# Reading a minibinder's interface with very short patch repair endonuclease

The starting design is a helical minibinder of 77 residues, modelled against a bacterial very short patch repair endonuclease.

Target sequence: MADIFSKEKRHEIMSRIRNKDTKIEIKVRNWLFHHGIRYRKNYEKVTGKPDIVITKYKIAIFVHGCFWHAHENCKLCRFPKTQVEFWKEKLERNKERDIRIIQDLTKDGWNVFVLWECQVENNFDETMNSLLENILKIKAEHEKT

Starting design: MSAIEIIYELAEEGNKNAQRLINFYMRGGNPEIADLLDRALFGNDPREAYEKLLEIARELGDEDAIEVLRLLWEERQ

Computed backbone of the complex, before any changes:
């Protein structure tokens, strides 16, 4: 009885981490909304569970943290100071998984975009304007058919 | 199951705040942060542990960790 209640309390506390979006995710989604883009967030029905999906045009957008996804040549991507070999191998596996997900989505006809944390934080307007230009181009091509 | 183990599972599921906490744990010297996370999330008197975690994050200059730790504290209230 006491073990069941303790597990429920622990699970409840940890689930709050699961249900919280980052400021970066919110900022990107709000920008898209205010620029007239309708989307689904955290769409689990698509390979790789993209952070943002525009189903009508098969657009999948990933918002990648530079550490977890091993952003190459990124000043914000700090290397681990402890358990170096473990983390080197883990981050390499993450990078390989990301590549496979993008390849699979592309083969299925998806238009895939990656927004890196450093780009969103340090170059937001240029990053988002470039994304919007590509979305509008895809939308225009889709509507000719 | 310890806090850090649960956080690692959430990071693997794609939770970006959990991924930020793993980065913080990795940079901050491991055993101390893991113990403080257990006390902050599961302990009877979490305020002291939470404040110590924030102090460590500030010393590292880890703005992402500071943001996540504050979100966790707000959810505990």
């Amino acid at each position: 009885m006491a073990d069941i209640f303790s597990k429920e309390k622990r699970h409840e506390i940890m689930s709050r981490i699961r249900n919280k979006d980052t400021k970066i995710e919110i900022k990107v989604r709000n920008w898209l909304f205010h620029h007239g883009i309708r989307y689904r967030k955290n769409y689990e029905k698509v390979t790789g569970k993209p952070d943002i999906v525009i189903t009508k045009y098969k657009i999948a957008i990933f918002v990648h943290g530079c550490f977890w996804h091993a952003h190459e040549n990124c000043k914000l991507c700090r290397f681990p100071k402890t358990q170096v070999e473990f983390w080197k191998e883990k981050l390499e596996r993450n990078k390989e998984r990301d590549i496979r997900i993008i390849q699979d989505l592309t083969k299925d006809g998806w238009n895939v975009f990656v927004l890196w944390e450093c780009q969103v934080e340090n170059n937001f307007d240029e990053t988002m304007n470039s994304l919007l230009e590509n979305i509008l181009k895809i939308k225009a091509e889709h509507e000719k058919t | 199951m310890s806090a850090i183990e649960i956080i690692y599972e959430l990071a693997e599921e794609g939770n970006k705040n959990a991924q930020r906490l793993i980065n913080f744990y990795m940079r901050g010297g491991n055993p101390e942060i893991a113990d403080l996370l257990d006390r902050a999330l599961f302990g009877n008197d979490p305020r002291e542990a939470y404040e110590k975690l924030l102090e460590i994050a500030r010393e590292l200059g880890d703005e992402d960790a500071i943001e996540v730790l504050r979100l966790l504290w707000e959810e505990r209230q």

The binder's helices 1 and 3 lie against the target helix that carries Arg10, Met14 and Ile17. Binder helix 2 runs from the target's Glu25 and Asp51 toward the aromatic Phe67, Trp68 and Trp87, while helix 5 approaches target Arg16, Lys23 and Glu117.

All structures and outcomes here come from computed predictions, with no affinity measured. Each step swaps binder residues in the template, meaning the best design so far.

## Along the target's Arg10 to Lys20 stretch

What happens with Asn15His/Arg20Ile/Arg27Glu? Predicted affinity is lower, so the starting design remains the template. Asn15, in the loop after binder helix 1, hydrogen-bonds to the backbone of target Ile17 and Arg18, whereas histidine only rests against them. In helix 2, Ile20 nearly loses contact with target Thr22, and Glu27 leaves target Arg78 and just grazes Lys81. The missing hydrogen bonds are a plausible cause, but the swaps cannot be judged separately.

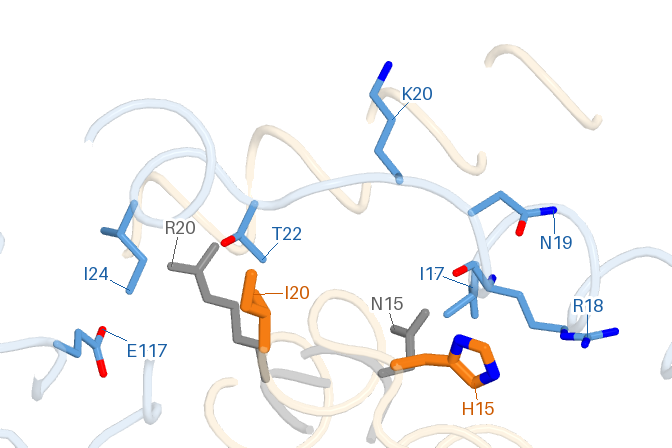
Asn15His and Arg20Ile near target Ile17, Arg18 and Thr22, with old side chains in gray, new ones in orange and target residues in blue. Dashes in these pictures mark polar contacts in a single prediction; only those that persist from model to model count as bonds in the text.

How does Leu41Phe, in helix 3, compare? It is predicted to be harmless but brings no gain, and the template keeps leucine. Leu41 packs against target Ile13 and Met14, while the ring contacts Ile13 and Arg16. One hydrophobic contact seems to be traded for another of similar worth.

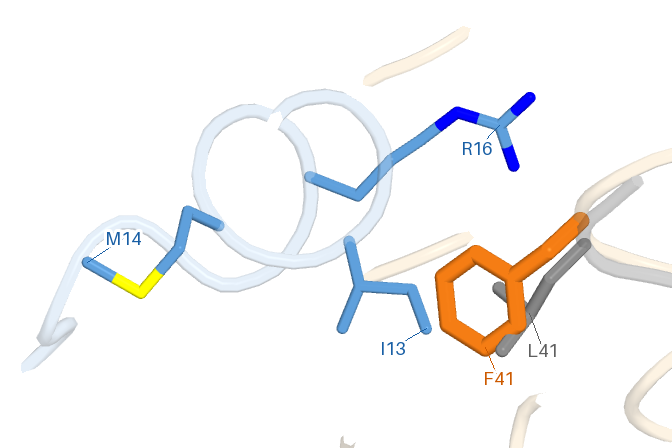
Leu41Phe beside target Ile13, Met14 and Arg16.

## The aromatic patch and the charged edges

What does Ile6Glu/Met26Trp/Asp64Asn do? It gives a predicted gain, and all three swaps enter the template. In helix 1, Glu6 keeps isoleucine's contact with target Met14 and turns packing against Arg10 into a salt bridge. Trp26, in helix 2, covers target Phe67, Pro80 and Trp87 as methionine did, and also reaches Lys90. In helix 5, Asp64 sat near the like charges of target Glu117 and Glu121, whereas neutral Asn64 hydrogen-bonds to Glu117. Each change makes chemical sense, though none is tested alone.

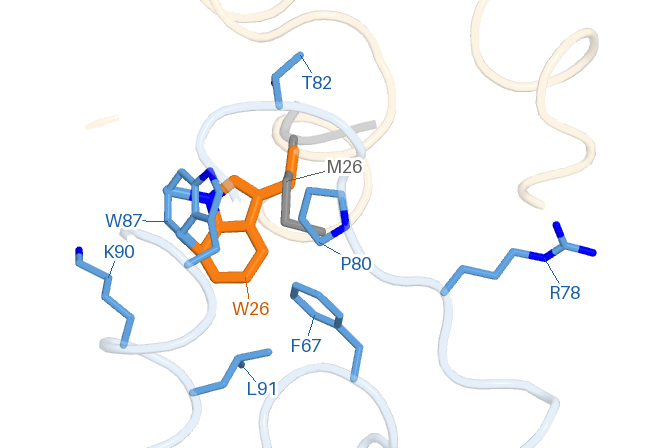
Met26Trp among target Phe67, Pro80, Trp87 and Lys90.

What follows from Glu6Lys/Glu67Val/Leu72Arg? The predicted loss is large, with no reliable binding arrangement, and the swaps are dropped. In the template, Glu6 pairs with target Arg10, while in helix 5 Glu67 hydrogen-bonds to the backbone of target Lys23 and Leu72 packs against target Ile17. Lysine reverses a charge, valine has no polar side chain, and arginine brings charge to a hydrophobic contact. Any of these could contribute.

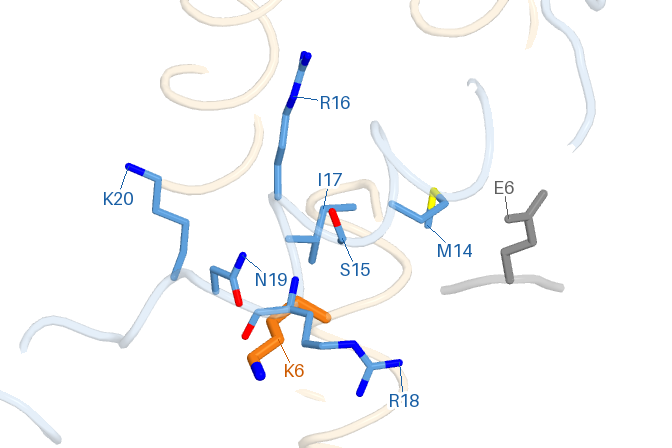
Glu6Lys, laid onto the template's pose, with target residues Met14 through Lys20.

And Met1Gly/Gln19Asn/Arg76Pro? Predicted affinity is much lower, leaving the template unchanged. The backbone of Met1 hydrogen-bonds to target Arg10, which Gly1 hardly reaches. Asn19 still touches target Trp68, as glutamine did. Pro76 gives up arginine's contact with target Phe5 and, lacking a backbone NH, may also disturb the end of helix 5.

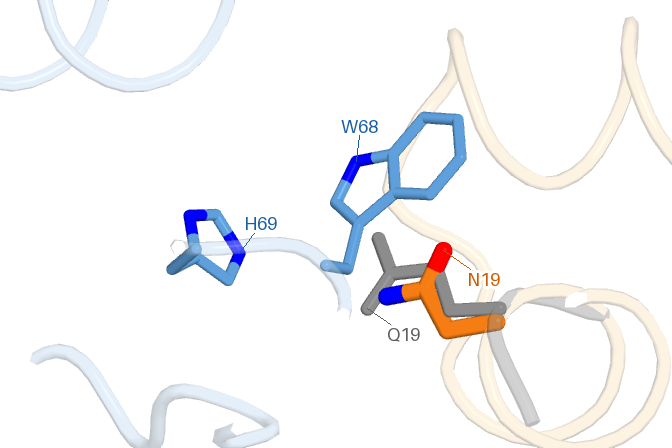
Gln19Asn beside target Trp68 and His69.

## Around target Ile17 and Lys20

What is the effect of Leu72Met alone? It is computed to be unfavorable, so leucine stays. Both side chains pack against target Ile17, and the contacts at this position do not explain the difference. Elsewhere, binder Asn15 loses its hydrogen bond to the backbone of target Arg18. Perhaps branched leucine seats this region better than flexible methionine.

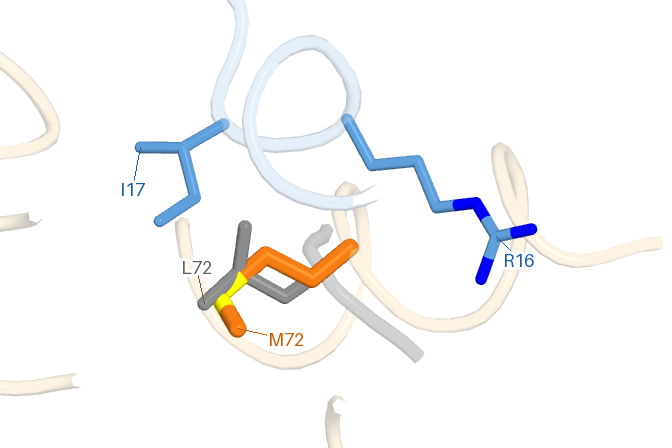
Leu72Met next to target Arg16 and Ile17.

Where does Asn17Asp/Asn23Gln/Glu75Lys lead? The result is a predicted loss, and none of the swaps is kept. Asn17, in helix 2, hydrogen-bonds to the backbone of target Lys20, but aspartate, which lacks the amide donor, makes only a faint contact. Gln23 preserves packing against target Phe67. In helix 5, Lys75 still touches target Arg16 but loses the hydrogen bond to it and the salt bridge with Lys20. It also puts a positive charge in basic surroundings, which may add to the cost.

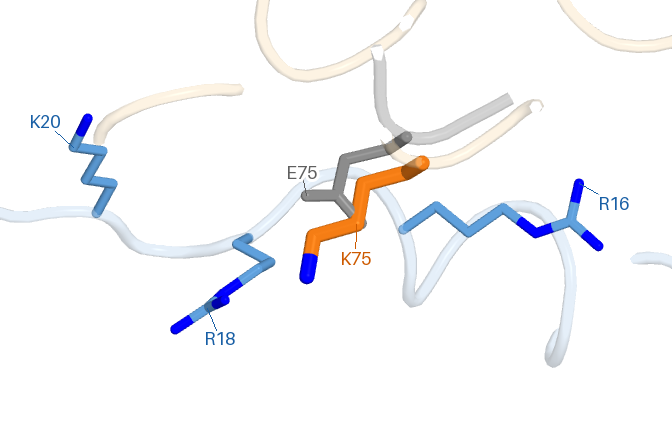
Glu75Lys near target Arg16, Arg18 and Lys20.

## Around target Arg10 and Arg18

What does Asp38Glu change in helix 3? Predicted affinity is higher, and Glu38 joins the template. Aspartate only brushes target Ala2, while glutamate, longer by one methylene, forms a salt bridge with target Arg10. The charge is the same, so the extra reach is a likely explanation.

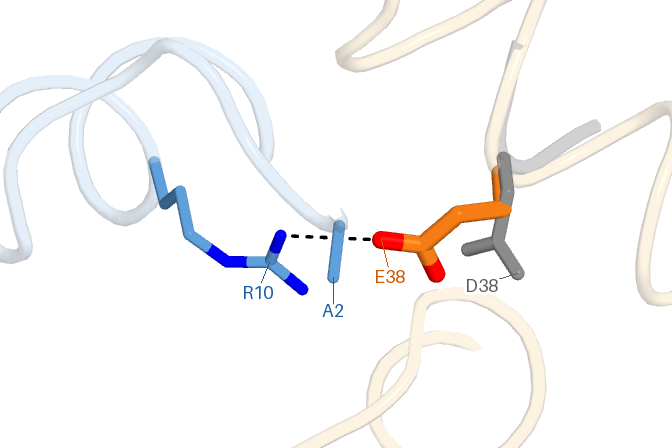
Asp38Glu with target Ala2 and Arg10.

How does the design respond to Glu13Leu/Phe42Tyr/Glu75Trp? The combination is predicted to be very harmful and is set aside. Leu13, in helix 1, cannot make glutamate's salt bridge with target Arg18. Tyr42, in helix 3, retains contact with target Arg10, Ile13 and Met14 but loses Phe5. Trp75 adds packing against target Ile17 while giving up the salt bridge with Lys20. The added bulk does not make up for the other changes, whichever matters most.

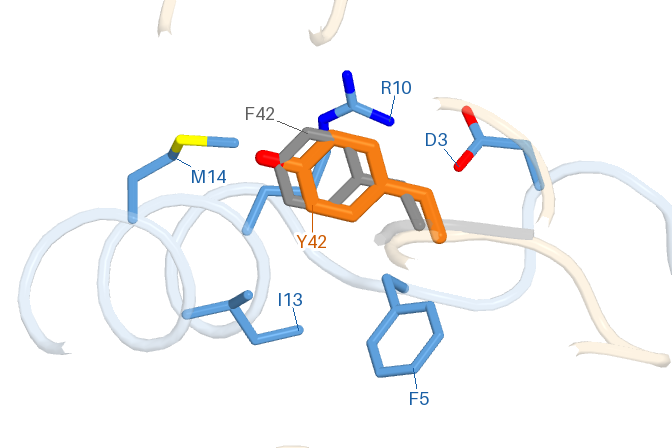
Phe42Tyr among target Phe5, Arg10, Ile13 and Met14.

What about Glu6Lys/Asn15Ser/Glu38Asn? Predicted affinity is essentially unchanged, and the template stands. Lys6 still touches target Met14 and Asn38 makes no lasting contact, so both salt bridges to target Arg10 disappear. Ser15 keeps the hydrogen bond to the backbone of target Ile17 and only packs against Arg18. The contacts do not explain why this costs so little. The Arg10 bridges appear dispensable in this combination, and Lys6 alone is unlikely to account for the earlier large loss.

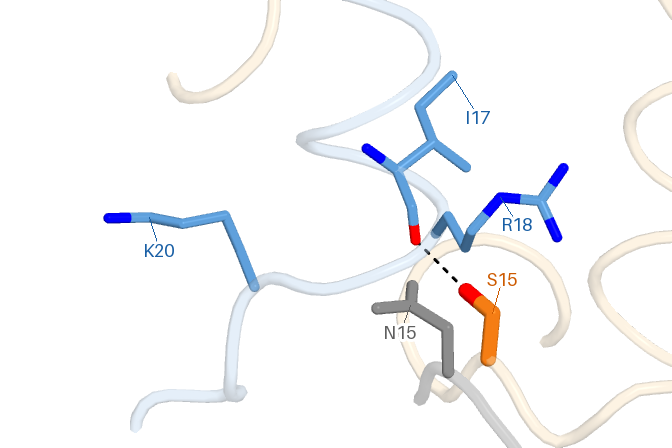
Asn15Ser beside target Ile17, Arg18 and Lys20.

## The target's Arg78 to Lys90 region

What comes of Trp26Phe/Arg27Phe/Glu75Gln? The set is computed to be favorable and becomes part of the template. Trp26 lay against target Phe67, Phe86, Trp87, Lys90 and Leu91. The smaller Phe26 contacts target Pro80, Gln83 and Trp87, and its backbone hydrogen-bonds to that of Lys81 and Thr82. Phe27 packs against target Arg78 and Lys81, where arginine touched Arg78 and Pro80 and brought a positive charge of its own. Gln75 keeps packing against target Arg16 but loses the Lys20 salt bridge. A closer fit to the target loop may explain the gain, although no swap is isolated.

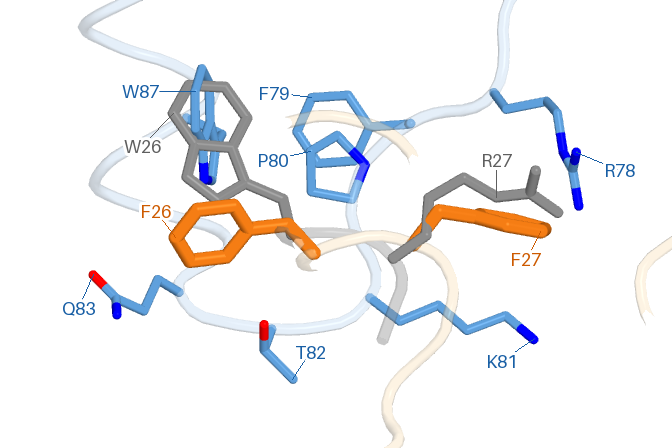
Trp26Phe and Arg27Phe along target Arg78 through Gln83, with Trp87.

What happens when Glu12Arg is made in helix 1? Predicted affinity is far lower, the binder has no convincing placement, and glutamate is retained. Glu12 forms a salt bridge with target Lys90. Arginine would replace that attraction with repulsion, and since it is the only swap, the loss traces to this position.

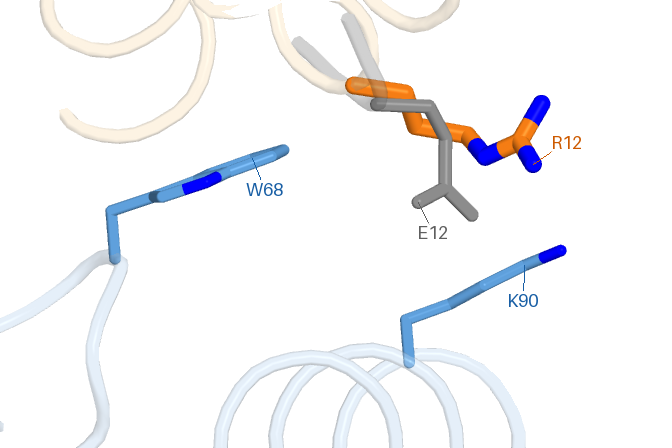
Glu12Arg near target Trp68 and Lys90.

## Helix 2 and its neighbors

How does Asn17Phe fare? It is predicted to be harmful and is not carried forward. The ring packs against target Lys20 but cannot make asparagine's hydrogen bond to that residue's backbone. Aspartate lost the same bond in an earlier step, so the position appears to favor a hydrogen-bond donor.

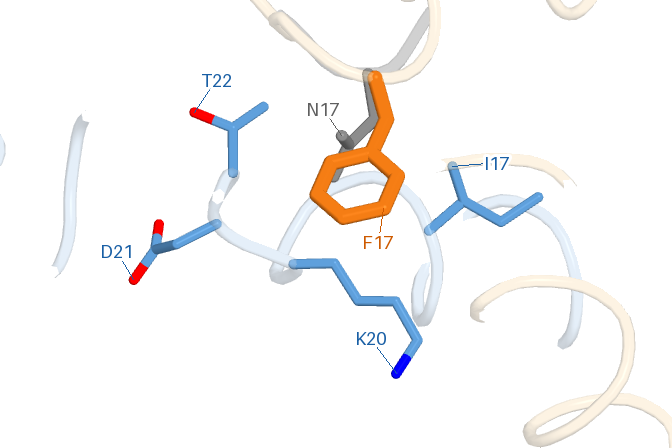
Asn17Phe beside target Ile17, Lys20, Asp21 and Thr22.

What does Glu12Gln/Phe26Met/Phe27Arg bring? It brings a large predicted loss, so the template holds. Neutral Gln12 gives up the salt bridge with target Lys90 and only grazes Trp68. The other swaps restore starting residues: Met26 returns to target Phe67, Pro80 and Trp87 without the backbone bonds to Lys81 and Thr82, and Arg27 again faces the like charge of target Arg78. Binder Asn23 and Asp62 also lose their polar links to Arg78. Both the missing acid and the looser grip on the loop may matter.

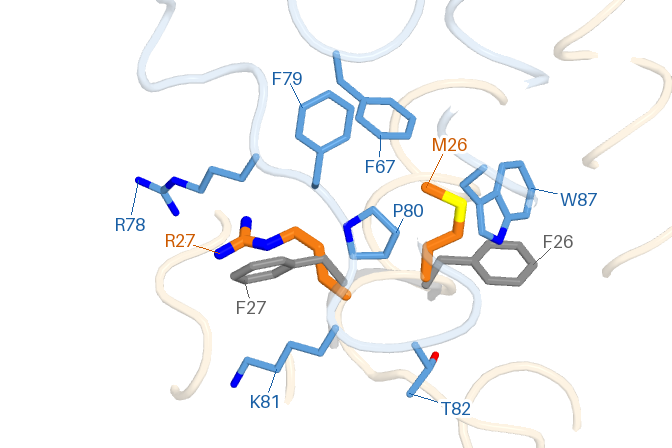
Phe26Met and Phe27Arg with target Phe67, Arg78 through Thr82, and Trp87.

What is the result of Gln19Ile/Leu72Ala/Gln75Glu? It is computed to be strongly unfavorable, with no dependable model of the complex, and is discarded. In the template, Gln19 lies against target Trp68, Leu72 against Ile17 and Gln75 against Arg16. Earlier templates accommodated Glu75, so suspicion falls on the other swaps. Alanine removes most of a hydrophobic side chain, while isoleucine changes both shape and polarity.

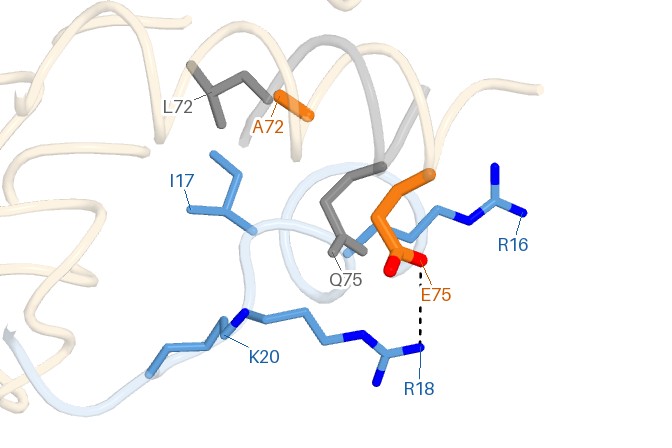
Gln75Glu and Leu72Ala near target Arg16, Ile17, Arg18 and Lys20.

What does Lys16Glu do at the start of helix 2? It causes a large predicted loss and leaves the binder's position unresolved, so lysine stays. Lys16 packs against target Thr22, Glu25 and Val63, forms a salt bridge with Asp51 and hydrogen-bonds to the Val63 backbone. Glutamate cannot donate that bond and would probably be repelled by the surrounding acids.

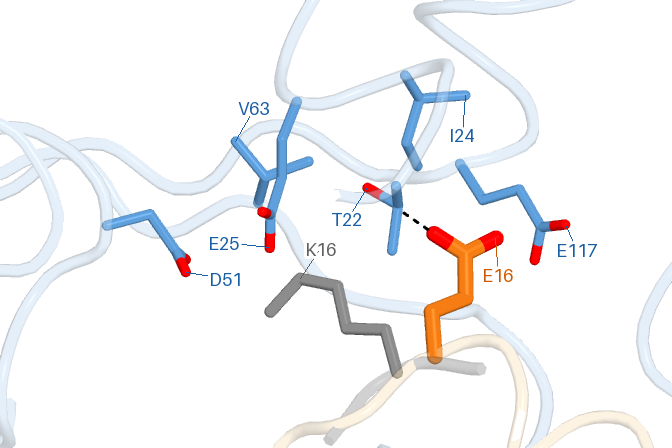
Lys16Glu among target Thr22, Glu25, Asp51 and Val63.

## What this target wants from a binder

The best design is the template formed by Trp26Phe/Arg27Phe/Glu75Gln. It differs from the start by Ile6Glu/Met26Phe/Arg27Phe/Asp38Glu/Asp64Asn/Glu75Gln, its interface is modelled with confidence, and its predicted affinity is much higher.

Final design: MSAIEEIYELAEEGNKNAQRLINFYFFGGNPEIADLLERALFGNDPREAYEKLLEIARELGDENAIEVLRLLWEQRQ

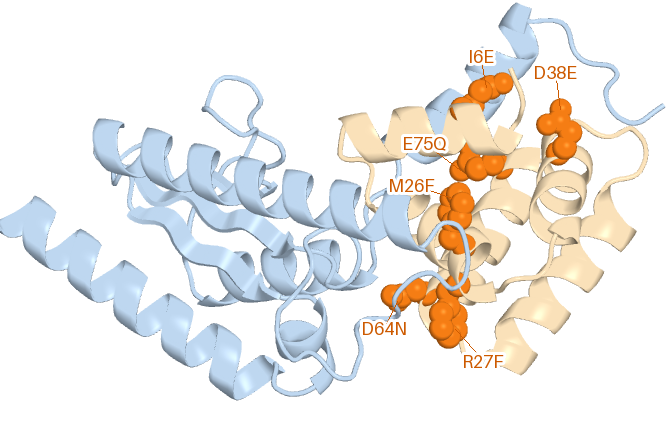
The final complex, with the target in pale blue, the binder in pale orange and side chains that differ from the start as orange spheres.

The predictions favor charges matched to each patch of the target. Single swaps give the clearest support to binder Glu12 opposite target Lys90 and binder Lys16 opposite target Asp51. They also favor asparagine at binder position 17 for the backbone of target Lys20, and leucine at 72 against target Ile17. Glutamate beats aspartate at 38, although its bridge to target Arg10 does not appear essential. Position 41 accepts either leucine or phenylalanine.

Combined swaps suggest, less firmly, phenylalanines at binder positions 26 and 27 against the target loop from Arg78 to Gln83, and a neutral amide at 64 beside target Glu117. Above all, the predictions argue against reversing the charge at 12 or 16, and they also disfavor trading the hydrogen bond at 17 for bulk or treating methionine as a stand-in for Leu72.